# Side-chain swaps in a minibinder against a Nanoarchaeota Ligase-CoA domain-containing protein

Target sequence: MVIYIYTNGGGEGVLTTDALEENNIKIEETPEDVKEKLKSILPSFASFHNPIDTTAQANEDQYIEGLKILLNDPRTEGIIAILLPQLPFFTEKFPEKLSKIINKKIPLVFLIYGGGFTEQIKIYVEEYLPVFESPEEAAKALSFLLRLKRNNWI

Starting binder sequence: MSRRDRRLERRLKIVAALIEQFKEDIENADEEDEEAEELLEMMEEIYDIAKEAFDAGEPVSDKGDQMIIAYTGLKD

Predicted starting complex, target first:
């Protein structure tokens, strides 16, 4: 079972890894077959280790398809997805596209730093998914949801 | 009341119902479950803080609001 950090910026992936460890959650390596699927759709400079780093070059469809791969893998236990402000290849359609791939069986929390265009994304995503602006809050929220799920309360 | 306030009110009602269901589950369990009891206490604390602020017409903290969304998002 794997808990993923899925980010468009590597620095926030490191901070979020540390925050998860403070909540007694250690992320594990991305399975090799999952890495191969991600390689087929993410930009060439992406990292497929966990944290997975799409880079800022990923457009919204690449980001969505990569996230969908994780959500559809039966080994995925939970995800923190991260959106940094540099989204040059995203549109206002991203939240609608995201809503179409949601898997309510898997805890999914977003870390979205607001400001400018990203604020619009954050506002729409908040309608149906938990969104935080710090790694510490996102990690605590995911930890709590994982405990609820492991106790069959969600 | 704003649209956001109506959404938060609905979510608070859902969480309150979940808390009552979890209390029943714990009471009806054959064995005590310390992890489940701790989890329920955390849910109750988050709910009470958010509910008190909401009823007073005060802003619910971003943390409280997002935790309520988190609880209810997996039930939708």
């Amino acid at each position: 079972m794997v808990i993923y950090i899925y980010t468009n910026g590597g620095g926030e992936g490191v901070l979020t890894t540390d925050a998860l460890e403070e909540n007694n959650i250690k992320i594990e390596e991305t399975p090799e077959d999952v890495k191969e699927k991600l390689k087929s759709i993410l930009p060439s400079f992406a990292s497929f280790h966990n944290p997975i780093d799409t880079t800022a070059q990923a457009n919204e469809d690449q980001y969505i398809e990569g996230l969908k791969i994780l959500l559809n893998d039966p080994r995925t236990e939970g995800i923190i997805a991260i959106l940094l402000p540099q989204l040059p290849f995203f549109t206002e359609k991203f939240p609608e596209k995201l809503s179409k791939i949601i898997n309510k069986k898997i805890p999914l929390v977003f870390l979205i730093y607001g400001g400018g265009f990203t604020e619009q994304i954050k506002i729409y995503v908040e309608e149906y998914l938990p969104v935080f602006e710090s790694p510490e809050e996102a990690a605590k929220a995911l930890s709590f949801l994982l405990r609820l799920k492991r106790n069959n309360w969600i | 009341m704003s649209r956001r306030d109506r959404r938060l009110e609905r979510r608070l009602k859902i969480v309150a119902a979940l808390i009552e269901q979890f209390k029943e589950d714990i009471e009806n369990a054959d064995e005590e479950d310390e992890e489940a009891e701790e989890l329920l206490e955390m849910m109750e604390e988050i709910y009470d803080i958010a509910k008190e602020a909401f009823d007073a017409g005060e802003p619910v903290s971003d943390k409280g609001d997002q935790m309520i969304i988190a609880y209810t998002g997996l039930k939708d």

The site on the target includes a helix bearing Phe144, Leu145, Arg147 and Leu148, with Trp153 in the loop beyond it. Alongside lie the stretches from Glu126 to Phe132 and from Lys104 to Leu108. The binder meets them with three helices and a short tail. It has 76 residues, so every residue numbered above 100 here is the target's.

All structures and outcomes come from comparing computed models, not from measurement. Each trial alters the parent sequence, meaning the best design so far, and is judged against it.

## Helices 2 and 3 around the target's Phe144

Is a variant with Tyr71 to Ile and Gly73 to Gln predicted to bind more strongly? Yes, it appears to bind far more strongly, and it becomes the parent sequence. On helix 3, Ile71 keeps tyrosine's contact with target Phe144 but leaves Leu148, while binder Ile46 now reaches Phe144 too. Gln73 hydrogen-bonds to the backbone of target Leu108, where glycine only grazed Lys104 and Tyr128. Either swap or both may be responsible.

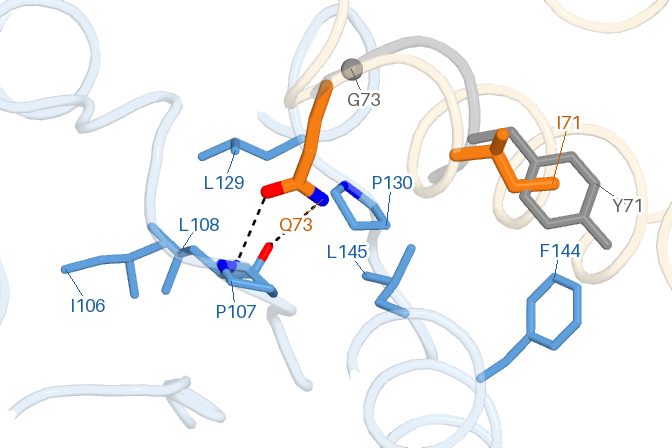
Gly73 to Gln and Tyr71 to Ile, with old side chains gray, new ones orange, and target residues including Leu108 and Phe144 blue. Only one of the repeated predictions is pictured each time, with dashes for its possible hydrogen bonds; the description keeps to bonds found in a majority of the models.

Is predicted binding stronger or weaker with Leu39 to Tyr and Ala70 to Ile? Much weaker. Leu39, on helix 2, nestles among target Phe144, Arg147, Leu148, Asn151 and Trp153, and Ala70 lies against Pro130 and Leu145. Both replacements are larger and may not fit, but the variant cannot be placed reliably on the target, so its contacts are unknown.

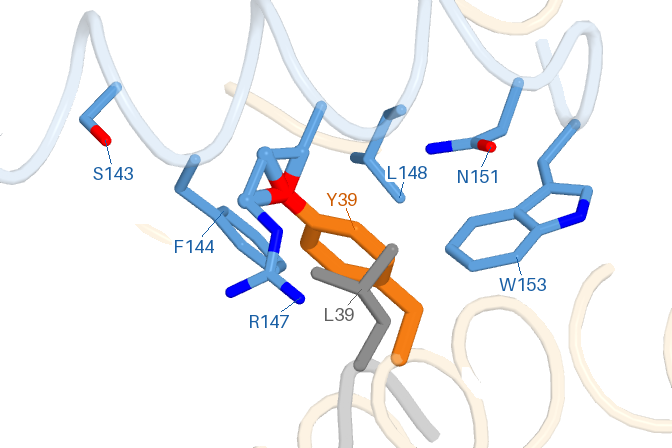
Leu39 to Tyr beside target Phe144, Arg147 and Trp153.

How does Ala70 to Gly affect the modelled bound state? It is essentially unaltered, and alanine stays. Glycine only brushes target Pro130 and Leu145, while binder Gln66 gains a hydrogen bond to the Glu126 backbone. Alanine's methyl group seems dispensable.

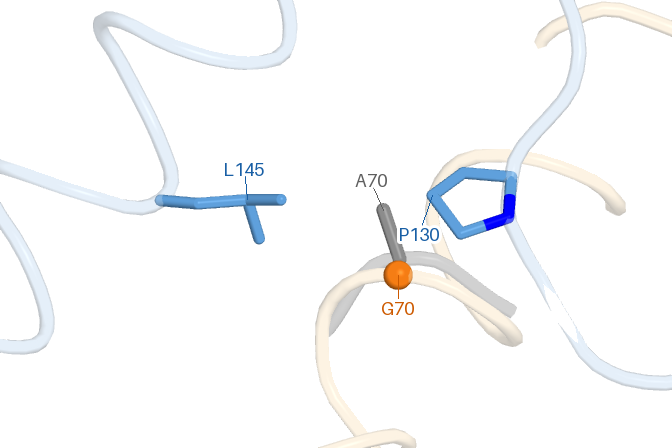
Ala70 to Gly beside target Pro130 and Leu145.

Is Leu39 to Ala expected to enhance or reduce affinity? Neither. Of leucine's partners, alanine keeps only target Trp153. Binder Glu35 also loses its salt bridge to Arg147, and Met43 and Ile71 leave Phe144. The contacts do not explain why this costs so little.

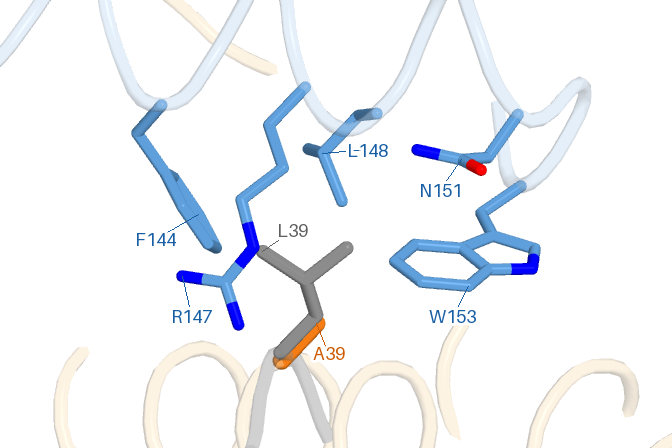
Leu39 to Ala with target Phe144, Leu148 and Trp153.

Do Ile26 to Met and Glu35 to Tyr strengthen predicted binding? No, it appears weaker. Met26, on helix 1, rests against target Trp153, which isoleucine hardly reached. Tyr35 lies against Arg147 and hydrogen-bonds to it, replacing a salt bridge, and binder Leu39 loses Leu148. Giving up the charge pair may outweigh the added packing, though the swaps are not tested separately.

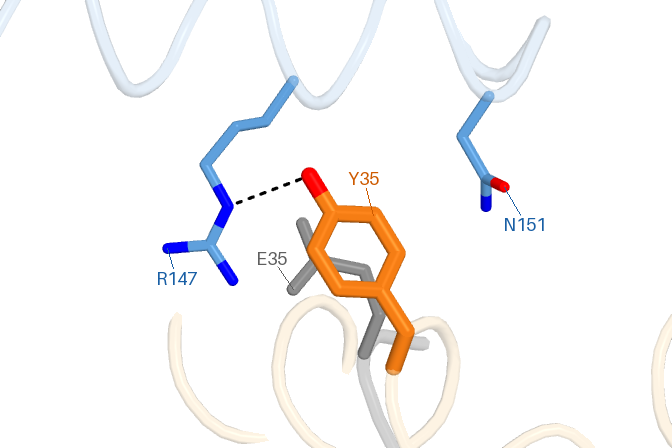
Glu35 to Tyr near target Arg147 and Asn151.

## The target's Glu126 to Phe132 stretch and its neighbours

Which word fits predicted binding with Gln66 to Asp and Leu74 to Lys, stronger or weaker? Weaker, by a wide margin. On helix 3, Asp66 keeps the hydrogen bond to the target's Val131 backbone but brings a negative charge close to Glu126. In the tail, Lys74 gives up leucine's packing against Lys104, Pro107, Lys149 and Ile154. Repulsion and lost nonpolar contact are both plausible causes.

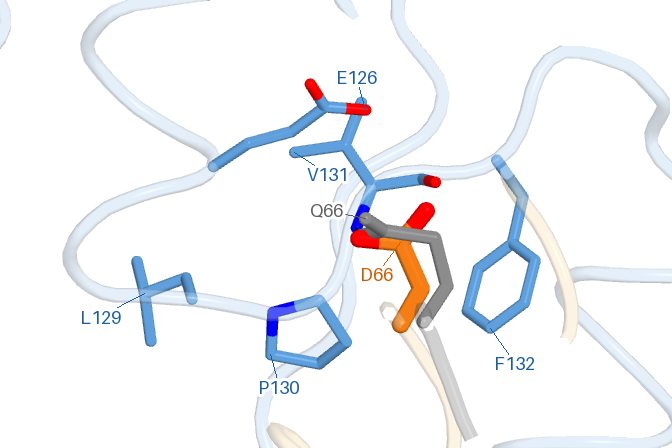
Gln66 to Asp with target Glu126, Val131 and Phe132.

What do Leu39 to Lys and Ile46 to Trp do to the modelled bound state? They destabilise it severely. Both original helix 2 side chains touch target Phe144, and the variant has no dependable placement. A charge in largely nonpolar surroundings could be to blame, as could an oversized ring.

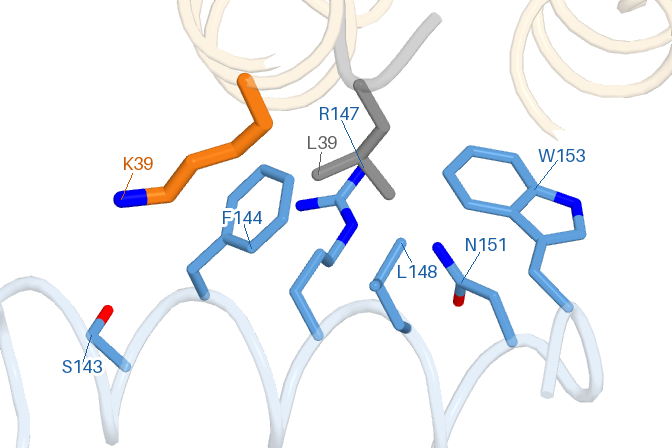
Leu39 to Lys beside target Phe144, Arg147 and Leu148.

Should Gln66 to Asn raise or lower affinity? It is expected to do neither. The shorter amide stops packing against target Glu126 and Val131, yet retains the Val131 backbone hydrogen bond and the Phe132 contact, which may be enough for an uncharged side chain here.

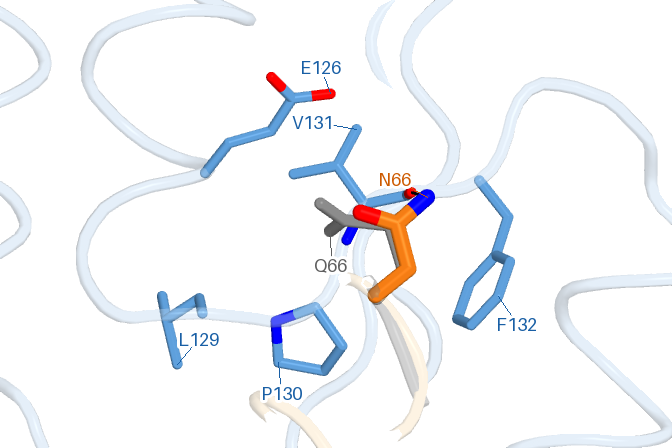
Gln66 to Asn near target Val131 and Phe132.

Is the Gln73 to Ser variant predicted to bind more tightly? No, it appears comparable. Serine loses the hydrogen bond to target Leu108 and only skims the surface, while binder Gln66 gains a hydrogen bond to Glu126 and Leu74 reaches Leu145. The Leu108 bond may matter little, or these gains may offset its loss.

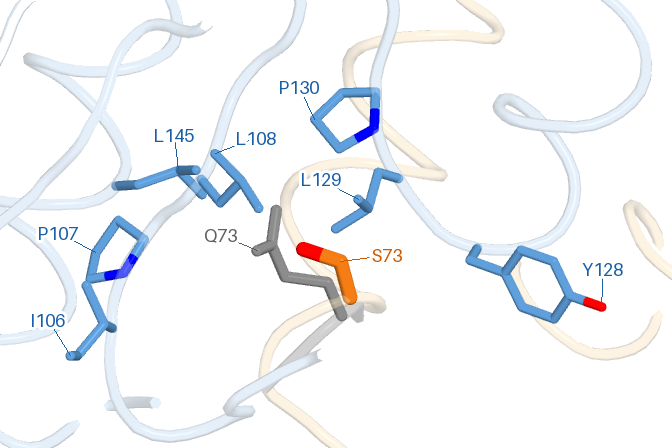
Gln73 to Ser with target Leu108, Tyr128 and Pro130.

With Leu39 to Trp and Ile69 to Leu, is computed binding stronger or weaker? Far weaker. Trp39 touches target Phe144 and Arg147 but loses Leu148, Asn151 and Trp153, and binder Glu38 loses its salt bridge to Arg147. Leu69 covers Tyr128, Leu129 and Pro130 as isoleucine did. Suspicion therefore falls on the bulky tryptophan, although it is not tested alone.

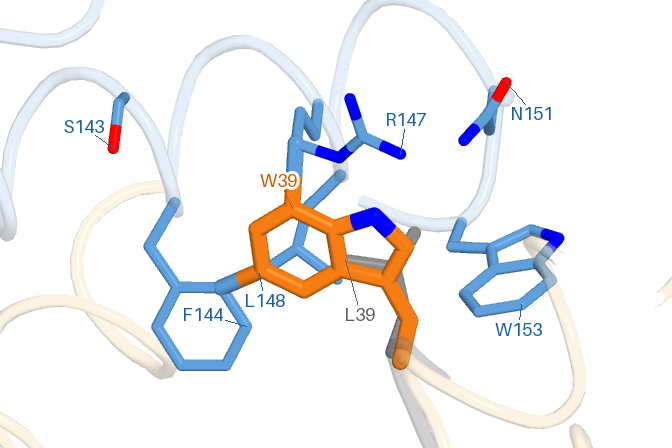
Leu39 to Trp among target Phe144, Arg147 and Trp153.

How does the modelled complex respond to Asp25 to Thr? Its stability is about the same. On helix 1, aspartate makes only glancing contact with target Trp153, and threonine has no lasting partner. Binder Lys63 loses its salt bridge to Glu137, suggesting that this pair is not essential.

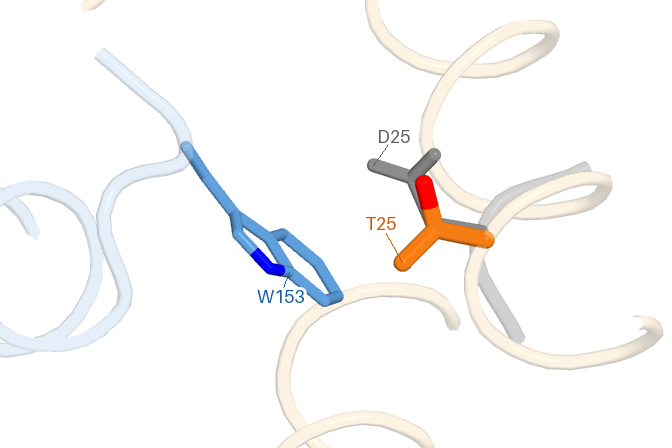
Asp25 to Thr near target Trp153.

Are Gln66 to Lys and Asp76 to Gln expected to enhance or reduce affinity? Neither. Lys66 preserves the hydrogen bond to the target's Val131 backbone and the packing against Val131 and Phe132. At the tail's tip, Gln76 scarcely meets Lys104, much like aspartate. Largely conserved contacts fit the level result.

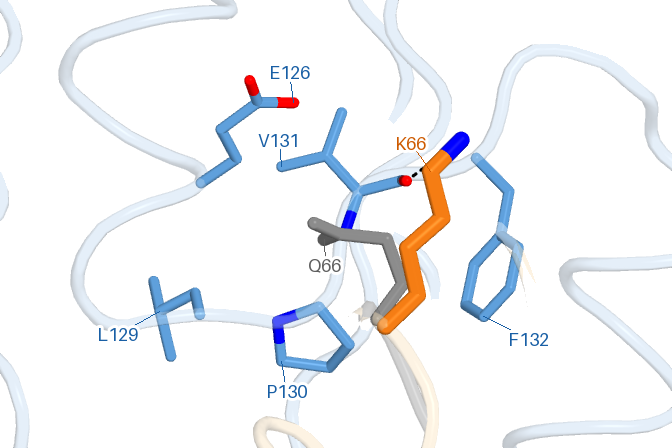
Gln66 to Lys beside target Glu126, Val131 and Phe132.

## The target's Phe144, Trp153 and flanking loops

Does Ile71 to Trp strengthen predicted binding? No, it appears much weaker. Tryptophan touches target Phe144 and Leu148, as the original tyrosine did, while binder Met43 and Ile46 lose Phe144. A large ring at position 71 probably keeps helix 2 from settling against that residue.

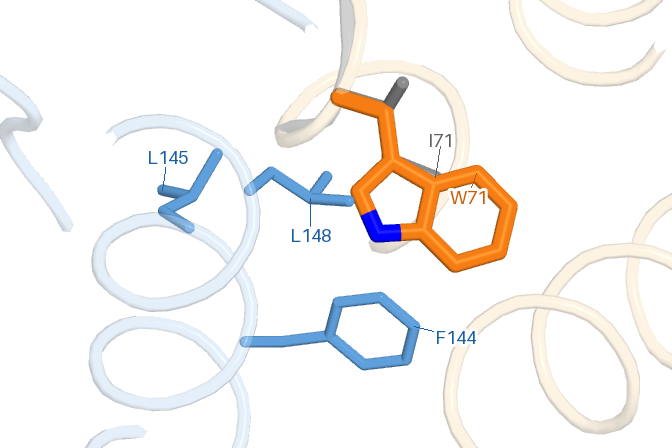
Ile71 to Trp with target Phe144, Leu145 and Leu148.

Is modelled binding stronger or weaker with Met43 to Val? Stronger, and the swap joins the parent sequence. On helix 2, valine keeps methionine's contact with target Phe144, though not Leu148 in this model, and binder Leu74 gains Lys105. A compact, less flexible side chain may fit more easily beside the ring.

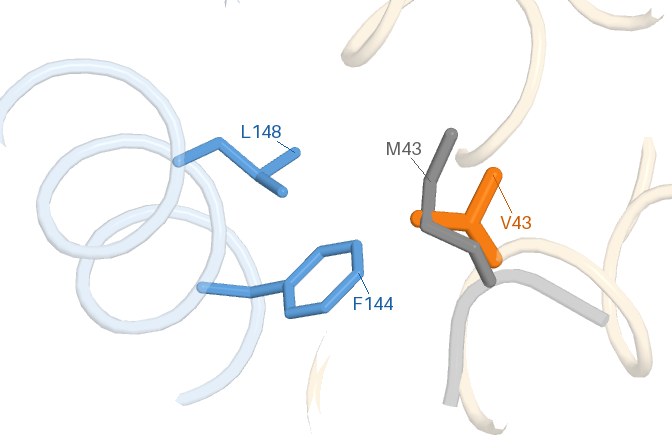
Met43 to Val beside target Phe144 and Leu148.

What is the impact of Met42 to Arg on the computed bound state? It is effectively unchanged. Arginine lies against target Phe144 as methionine did, presumably using the nonpolar part of its chain. Binder Leu39 loses Asn151 at no evident cost.

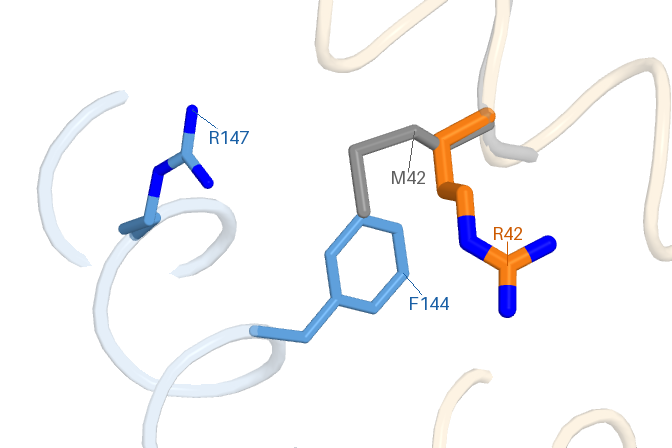
Met42 to Arg near target Phe144 and Arg147.

Is Asp76 to Glu expected to raise or lower affinity? Neither. Residue 76 goes from a faint touch on target Lys104 to a hydrogen bond made through its own backbone. Such a bond at a probably mobile chain end may be worth little, and a new salt bridge from binder Arg4 to Glu127 brings no clear benefit either.

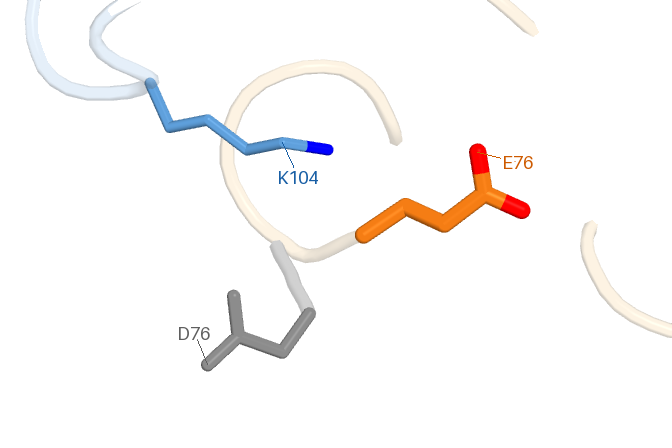
Asp76 to Glu beside target Lys104.

Is the Phe22 to Met variant predicted to bind more strongly? Yes, and it becomes the parent sequence. Methionine keeps the contact with target Trp153, which its helix 1 neighbours Leu18 and Asp25 now also press against, and binder Arg4 pairs with Glu127. A flexible chain may let helix 1 fit more closely around the tryptophan, outweighing the contacts lost between Leu40 and Trp153, Leu39 and Asn151, and Met67 and Ala141.

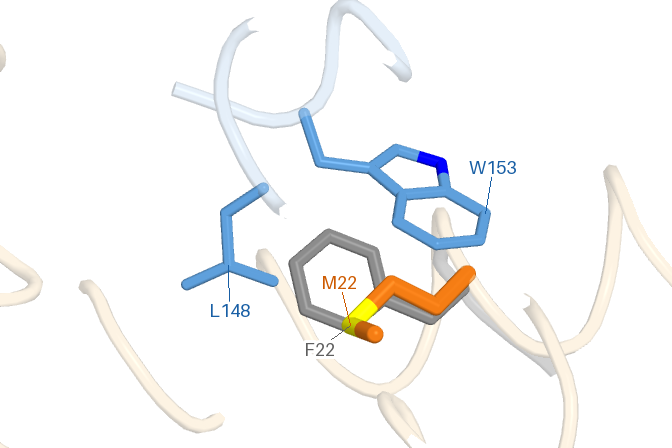
Phe22 to Met with target Leu148 and Trp153.

Do Arg4 to Glu and Gln66 to Asn make predicted binding stronger or weaker? Neither; it is about equal. Position 4 loses its salt bridge to target Glu127, and Asn66 lets go of Glu126 while keeping the Val131 backbone bond and the Phe132 contact. Those links to the two glutamates seem optional.

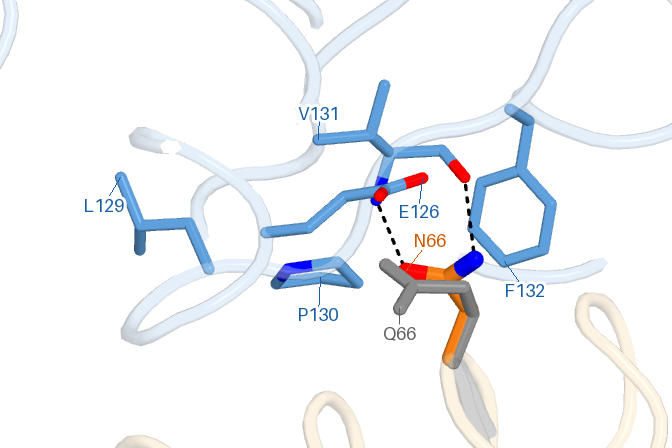
Gln66 to Asn with target Glu126, Val131 and Phe132.

How does Gln73 to Trp affect the modelled bound state? It is greatly destabilised. The ring spreads over target Lys104, Leu108, Leu129 and Pro130, but the Leu108 backbone bond disappears, as do the links from binder Arg4 and Arg11 to Glu127. Since serine loses the Leu108 bond harmlessly, bulk that shifts the binder is the likelier cause.

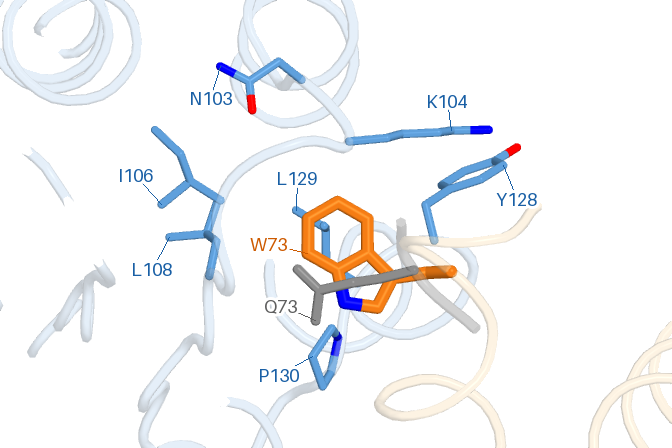
Gln73 to Trp among target Lys104, Leu108 and Pro130.

## The whole interface

The best design carries Phe22 to Met, Met43 to Val, Tyr71 to Ile and Gly73 to Gln, and is predicted to bind far better than the starting binder.

Its sequence: MSRRDRRLERRLKIVAALIEQMKEDIENADEEDEEAEELLEMVEEIYDIAKEAFDAGEPVSDKGDQMIIAITQLKD

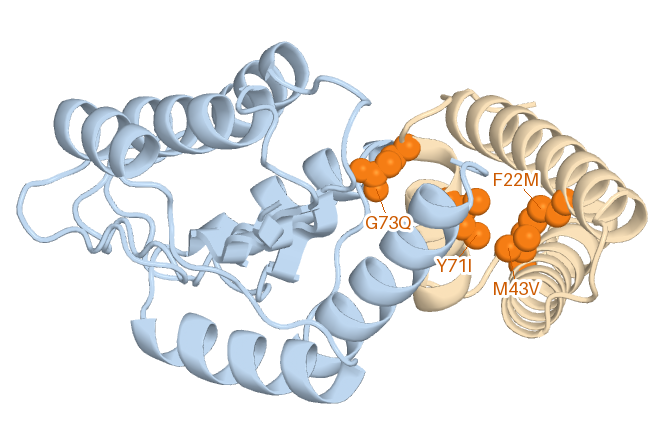
The final complex, with the target pale blue, the binder pale orange and side chains that differ from the start as orange spheres.

What does this target want from a binder? The predictions favor moderately sized nonpolar side chains around its Phe144 and Trp153. Binder Leu39, Met42, Val43, Ile46, Met67 and Ile71 surround Phe144, while Leu18, Met22, Ile26, Ala36 and Leu39 gather around Trp153. Valine is preferred to methionine at 43, and methionine to phenylalanine at 22. Alanine at 39, glycine at 70 and arginine at 42 are each tolerated.

Around this core, the favored design pairs Glu35 and Glu38 with target Arg147 and lays Leu74 against the Lys104 loop and Ile154. Position 66 hydrogen-bonds to the Val131 backbone and accepts glutamine, asparagine or lysine, while 73 accepts polar glutamine or serine.

The predictions argue most directly against tryptophan at 71 or 73. Paired swaps give less certain warnings against a large ring or lysine at 39, tyrosine at 35, aspartate at 66, lysine at 74, and extra bulk at 46 or 70. Overall, they favor side chains that leave room for their neighbours to reach the target.